Side-chain changes in a minibinder against mouse prostatic spermine-binding protein

The target is the jacalin-type lectin domain of mouse prostatic spermine-binding protein.

Target sequence: NVLGNAAGKYFYVQGEDQGQLKGMRIFLSVFKFIKGFQLQFGSNWTDVYGTRSDNFIDFLLEDGEHVIKVEGSAVICLTSLTFTTNKGRVATFGVRRGRYFSDTGGSDKHLVTVNGMHAPGLCVRGIGFKWGN

Starting minibinder sequence: SLSSMFREMRELIDVIRRDGHHDLADELDRKVAPKERIFRRLAKANPAAAEMPPEEVMRNPGVSGETKRLNRAAQRLVPLFTRLLVERLSQ

The predicted pose of the binder on its target:
């Protein structure tokens, strides 16, 4: 289930068989929209989903830390993403503007991976979340 | 950079138009196209300046006054572009 916009080219981030999610690298546009990202599973960073930029921020999870809630916002592109962890850390990328969305897997679940839609060469347009144990 | 600002504005206008928001795309295009034409000329004359961070453009004595003026205009145009998108497409 893709939140934000259901338009563009579909992607599913493969990597969960390499280990648990340990981090993310979020690429930001000149507009501070979510241009693209990479995830880290175990010790391995995935390919870029969306579009790479020189303007990026890493968010690395600590041992035993998992993402338990994601919030975001969108217009044409995702304009923000906010990750909340089981250790109470909150990290926001971009600026919250446009249509708001949120998702969680419940108290026993954590973020396993994501899927979404992107406009090639421009930005991530929509995002969905896989929750598990 | 001037290059990334104009590239991203153009690409975003193209997606807005493909989504069917033709009036908004036309409005944004009217604001961007004149500056984009100036940018193309200036980038041919000084390709290095087209890729500089905006603050470096402003402080570098080797960068022309016209390029510095375009840099300021582009920096103002990015937030205006964003505001119009949010206002028109946040239903």
């Amino acid at each position: 289930n893709v939140l934000g916009n259901a338009a563009g080219k579909y992607f599913y981030v493969q990597g969960e068989d390499q280990g648990q999610l340990k981090g993310m690298r979020i690429f930001l546009s000149v507009f501070k929209f979510i241009k693209g990202f990479q995830l880290q599973f175990g010790s391995n960073w995935t390919d870029v989903y969306g579009t790479r930029s020189d303007n990026f921020i890493d968010f690395l999870l600590e041992d035993g830390e998992h993402v338990i809630k994601v919030e975001g916002s969108a217009v044409i592109c995702l304009t923000s993403l906010t990750f909340t962890t089981n250790k109470g850390r909150v990290a926001t990328f971009g600026v919250r503007r446009g249509r708001y969305f949120s998702d969680t897997g419940g108290s026993d679940k954590h973020l396993v991976t994501v899927n979404g839609m992107h406009a090639p060469g421009l930005c991530v347009r929509g995002i969905g979340f896989k929750w598990g144990n | 950079s001037l290059s990334s600002m104009f590239r991203e504005m153009r690409e975003l206008i193209d997606v807005i138009r493909r989504d069917g928001h033709h009036d908004l795309a036309d409005e944004l295009d009217r604001k961007v196209a004149p500056k984009e034409r100036i940018f193309r000329r200036l980038a041919k004359a000084n390709p290095a300046a087209a890729e500089m961070p905006p603050e470096e453009v402003m402080r570098n004595p080797g960068v022309s006054g016209e390029t510095k003026r375009l840099n300021r205009a582009a920096q103002r145009l990015v937030p205006l572009f964003t505001r119009l998108l949010v206002e028109r497409l946040s239903q």

Every structure and binding effect described here is computed rather than measured.

The first variant, Met5Ala+Thr82Val, is predicted to bind more tightly than the start. In binder helix 5, valine replaces threonine's hydroxyl with a methyl group, keeping contact with target Phe33 and Arg97 and adding Phe31. A nonpolar side chain plausibly suits these aromatic rings better. In helix 1, Ala5 only grazes target Val30, where methionine rested. Either change could be responsible, and both are carried forward.

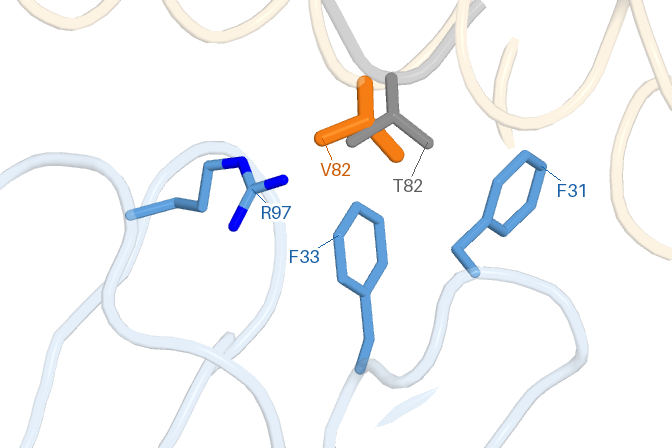
Thr82Val beside target Phe31, Phe33 and Arg97, with the old side chain gray, the new one orange and target residues blue. In every panel, a dashed line is a polar contact in that particular model; only those that persist from model to model count as bonds in the text.

Glu11Leu+Leu85Val comes out level with the best design so far in the prediction. In helix 1, Leu11 keeps glutamate's contact with target Leu122 and adds Gly121. In helix 5, the shorter Val85 holds target Val75 but no longer reaches Phe33. A gain and a loss may be cancelling, and neither change is kept.

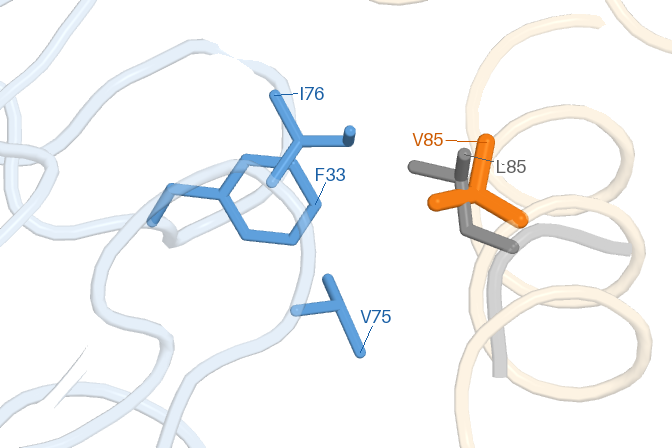
Leu85Val with target Phe33, Val75 and Ile76.

Asp19Glu+Val32Leu underperforms in silico and is dropped. The longer Glu19 preserves the salt bridge from helix 1 to target Arg125, while position 32, in helix 2, makes no lasting target contact with either side chain. Binder Leu12 trades target Leu122 for Phe33, and binder Val15 loses target Ile76. Helix 1 may sit less well, though either change could cause that.

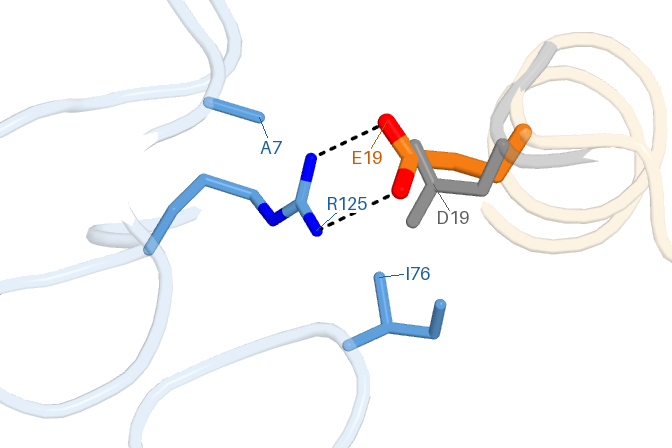
Asp19Glu with target Ile76 and Arg125.

Glu8Phe+Val78Trp is predicted to weaken binding greatly. Glu8, in helix 1, forms a hydrogen bond to the backbone of target Val30 and a salt bridge with Lys35. Phenylalanine can make neither, and lies against target Ser29, Phe31, Phe33 and Leu122. In helix 5, Trp78 touches target Phe31 and Phe33, where valine touched Val30 and Phe31. Binder Met9 and Leu12 both lose target Phe31, suggesting that the new rings crowd out existing packing. The variant is discarded.

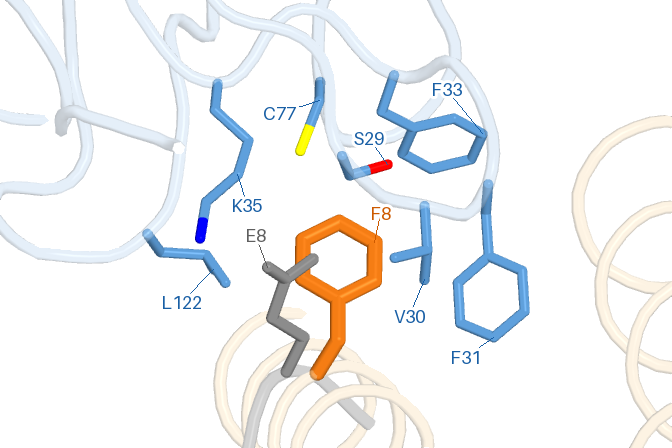
Glu8Phe among target Ser29, Val30, Phe31, Phe33, Lys35 and Leu122.

With Ser4Thr+Leu85Val, the design comes out slightly behind in the prediction. Position 4, in helix 1, only brushes target Val30 as either serine or threonine. Val85 gives up leucine's firm contact with target Phe33 and Val75 for a light touch on Val75 and Ile76, and binder Val15 loses target Ile76. Looser hydrophobic packing may explain the small cost, and the pair is set aside.

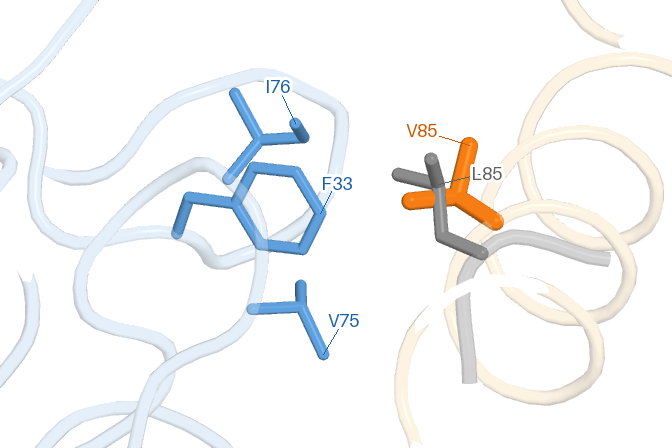
Leu85Val near target Phe33, Val75 and Ile76.

Ala5Ile+Val78Met is expected to make little difference. Despite its size, Ile5 skims target Val30 just as alanine does, and Met78 covers target Val30 and Phe31 as valine does. Binder Glu8 loses its hydrogen bond but gains target Phe31, amid other small shifts. Position 78 seems to tolerate a flexible nonpolar side chain, but neither change is retained.

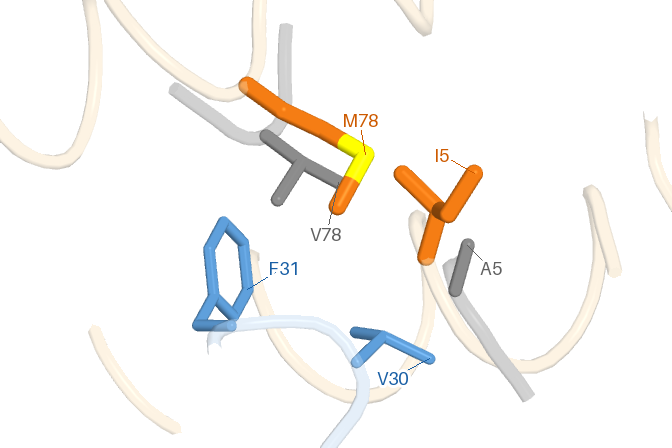
Val78Met and Ala5Ile with target Val30 and Phe31.

Phe81Met+Ser90Gly outperforms the best design so far in silico. In helix 5, flexible methionine replaces a rigid ring against target Phe31. Position 90, in the terminal loop, stays only loosely in touch with target Val75, Gly98 and Arg99. The new contacts arise elsewhere: binder Leu12, Val15 and Leu89 gain target Phe33, Arg125 and Val75, respectively. Together the changes may let the helices settle more closely, and both are carried forward.

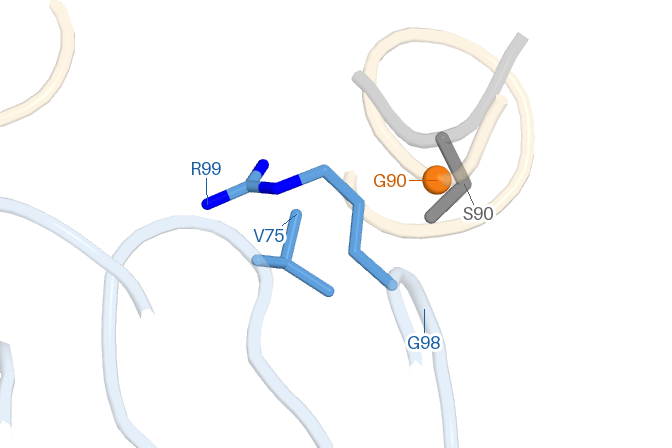
Ser90Gly near target Val75, Gly98 and Arg99.

Pro53Ser+Val82Thr is predicted to bind more weakly and is rejected. Position 53 lies in a binder loop and engages the target neither before nor after. Thr82 hardly meets target Phe31 and Phe33, against which valine sits closely. This agrees with the first variant in suggesting that threonine's hydroxyl is poorly placed here, although losing the loop proline could also matter.

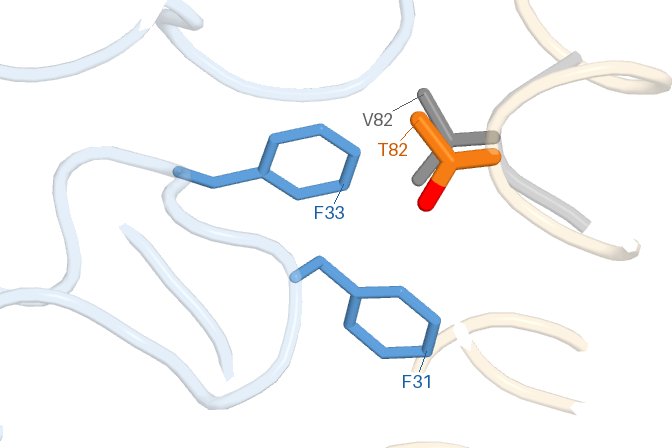
Val82Thr with target Phe31 and Phe33.

For Pro79Arg+Leu85Val, predicted binding is about unchanged. Position 79, in helix 5, has no persistent target contact as proline or arginine. Val85 retains target Val75 but loses Phe33 and Ile76, while binder Val82 picks up target Arg97. The contacts do not explain why the thinner packing carries no clear cost. Neither change is adopted.

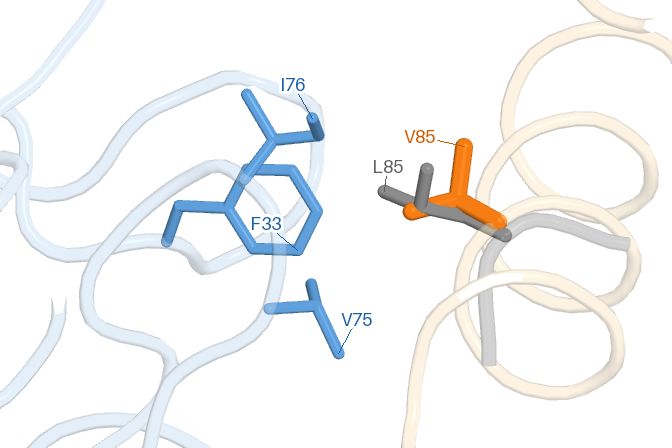
Leu85Val alongside target Phe33, Val75 and Ile76.

Ser4Thr+Leu85Val, now made on the design carrying Met81 and Gly90, comes out even in the prediction. Thr4 lightly touches target Lys35 as well as Val30, and Val85 again holds only target Val75. The pair is not kept. It fell slightly behind earlier, so a small effect may depend on the surrounding sequence.

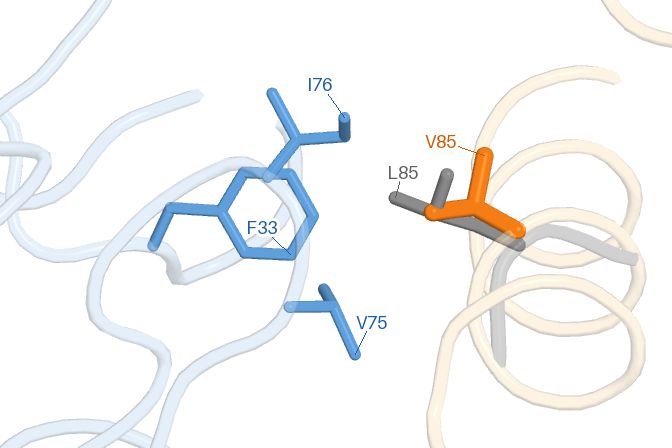
Target Phe33, Val75 and Ile76 around Leu85Val.

Glu8His+Val15Phe is expected neither to help nor to hurt. His8 preserves the hydrogen bond to the backbone of target Val30, and binder Glu11 takes over the salt bridge with target Lys35. In helix 1, the larger Phe15 adds target Ala119, while binder Leu12 and Ile16 lose target Ile76. The surviving polar interactions may help explain the contrast with Glu8Phe+Val78Trp. The best design so far stands.

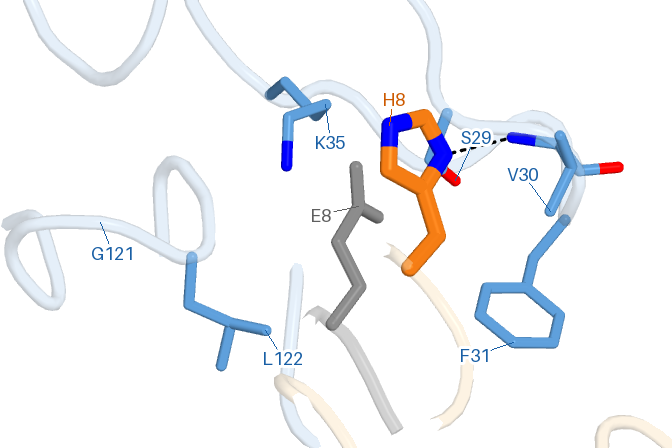
Glu8His with target Ser29, Val30, Phe31 and Lys35.

Ala45Glu+Val82Pro slightly underperforms in silico and is left behind. Position 45, in helix 2, has no regular partner on the target in either form. Pro82 keeps target Phe31 and Phe33 and adds Arg97, but proline cannot donate a backbone hydrogen bond and may strain helix 5. Binder Glu11 also loses target Leu122, and binder Val15 loses target Ile76 and Arg125, which could contribute.

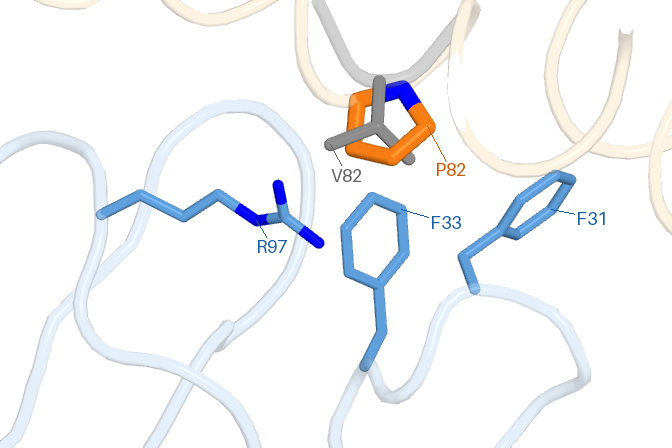
Val82Pro beside target Phe31, Phe33 and Arg97.

Val82Arg+Val86Leu ties with the best design so far in the prediction. Arg82 maintains contact with target Phe31 and Phe33 and adds a hydrogen bond to the Phe31 backbone. Its long aliphatic stem may supply packing that threonine cannot, so polarity as such does not appear to be excluded here. Further along helix 5, Leu86 rests on target Arg97 as valine does. Neither change is carried forward.

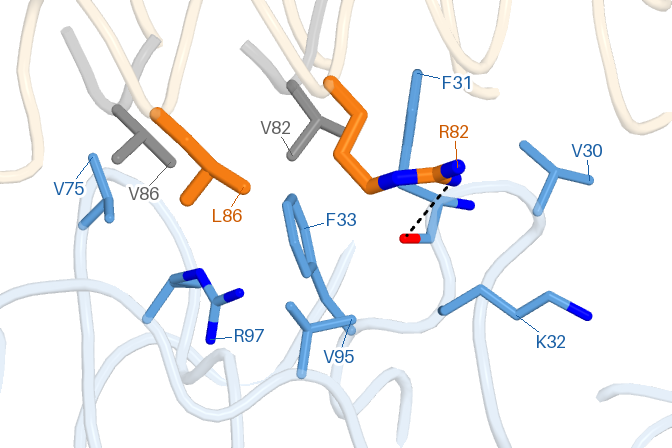
Val82Arg and Val86Leu with target Phe31, Phe33 and Arg97.

Glu11Leu+Ile16Leu leaves predicted binding much the same. Leu11 again adds target Gly121 to its contact with Leu122, and Leu16, in helix 1, meets target Ile76 as isoleucine does. However, binder Leu12, Val15 and Leu89 lose the contacts that arrived with Phe81Met+Ser90Gly, perhaps offsetting any gain. The variant is not kept.

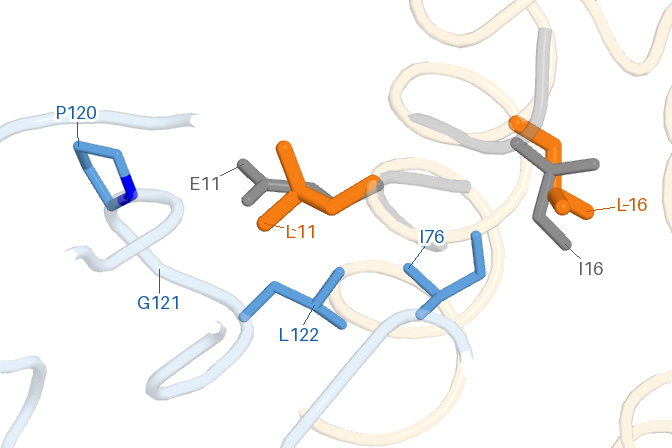
Glu11Leu and Ile16Leu with target Ile76, Pro120, Gly121 and Leu122.

Ala5Met+Val82Arg is neutral in silico. Methionine restores close contact with target Val30, and Arg82 again hydrogen-bonds to the backbone of target Phe31. Against this, binder Leu12, Val15 and Leu89 let go of target Phe33, Arg125 and Val75, respectively. Local gains may be balanced by losses elsewhere, and the binder keeps Ala5 and Val82.

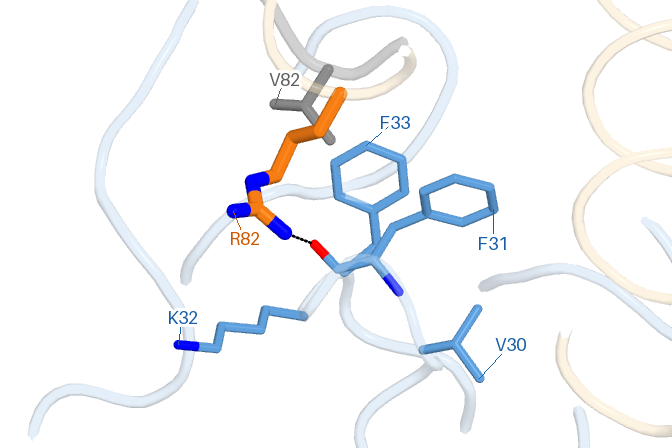
Val82Arg near target Val30, Phe31, Lys32 and Phe33.

Ser4Thr+Glu11Leu is predicted to strengthen binding slightly. Thr4 brushes target Lys35 in addition to Val30. Leu11 lies across target Gly121 and Leu122, where glutamate reached only Leu122, and this time no contacts are lost elsewhere. Leucine plausibly suits that nonpolar patch better than a carboxylate, though its effect is never isolated. Both changes are kept.

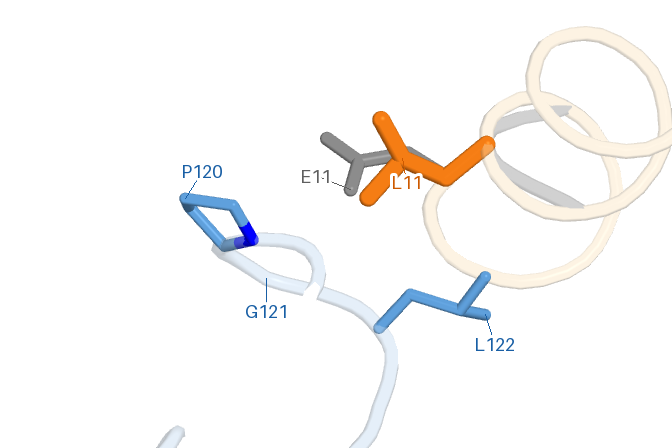
Glu11Leu with target Pro120, Gly121 and Leu122.

The best design overall carries Ser4Thr+Met5Ala+Glu11Leu+Phe81Met+Thr82Val+Ser90Gly. It is predicted to bind far more tightly than the start, and its interface is modelled with confidence.

Final sequence: SLSTAFREMRLLIDVIRRDGHHDLADELDRKVAPKERIFRRLAKANPAAAEMPPEEVMRNPGVSGETKRLNRAAQRLVPLMVRLLVERLGQ

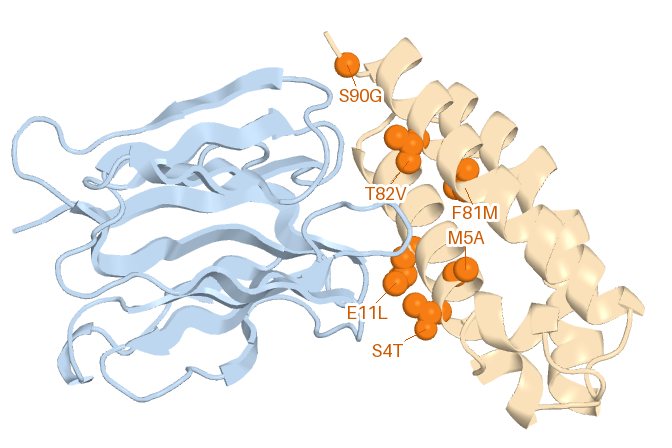
The whole final complex, with the target pale blue, the binder pale orange and side chains that differ from the start as orange spheres.

Against this target, the predictions favor a largely hydrophobic face built from helices 1 and 5. Binder Met9, Leu12, Val78, Met81 and Val82 gather around target Phe31, while binder Leu12, Val82 and Leu85 cover target Phe33. Target Ile76 meets binder Leu12, Val15, Ile16, Leu85 and Leu89, and target Leu122 meets binder Leu11, Leu12 and Val15. Aliphatic side chains and methionine suit these positions, although variants with phenylalanine at 15 or arginine at 82 hold level. Polar interactions flank this face: binder Glu8 engages target Lys35 and the Val30 backbone, and binder Asp19 pairs with target Arg125.

Because the changes come in pairs, the cautions are inferences. The predictions argue most strongly against placing large aromatic rings at 8 and 78 together. They also favor valine over threonine at 82, lean slightly against proline there, disfavor Asp19Glu combined with Val32Leu, and show no advantage in any variant that shortens Leu85.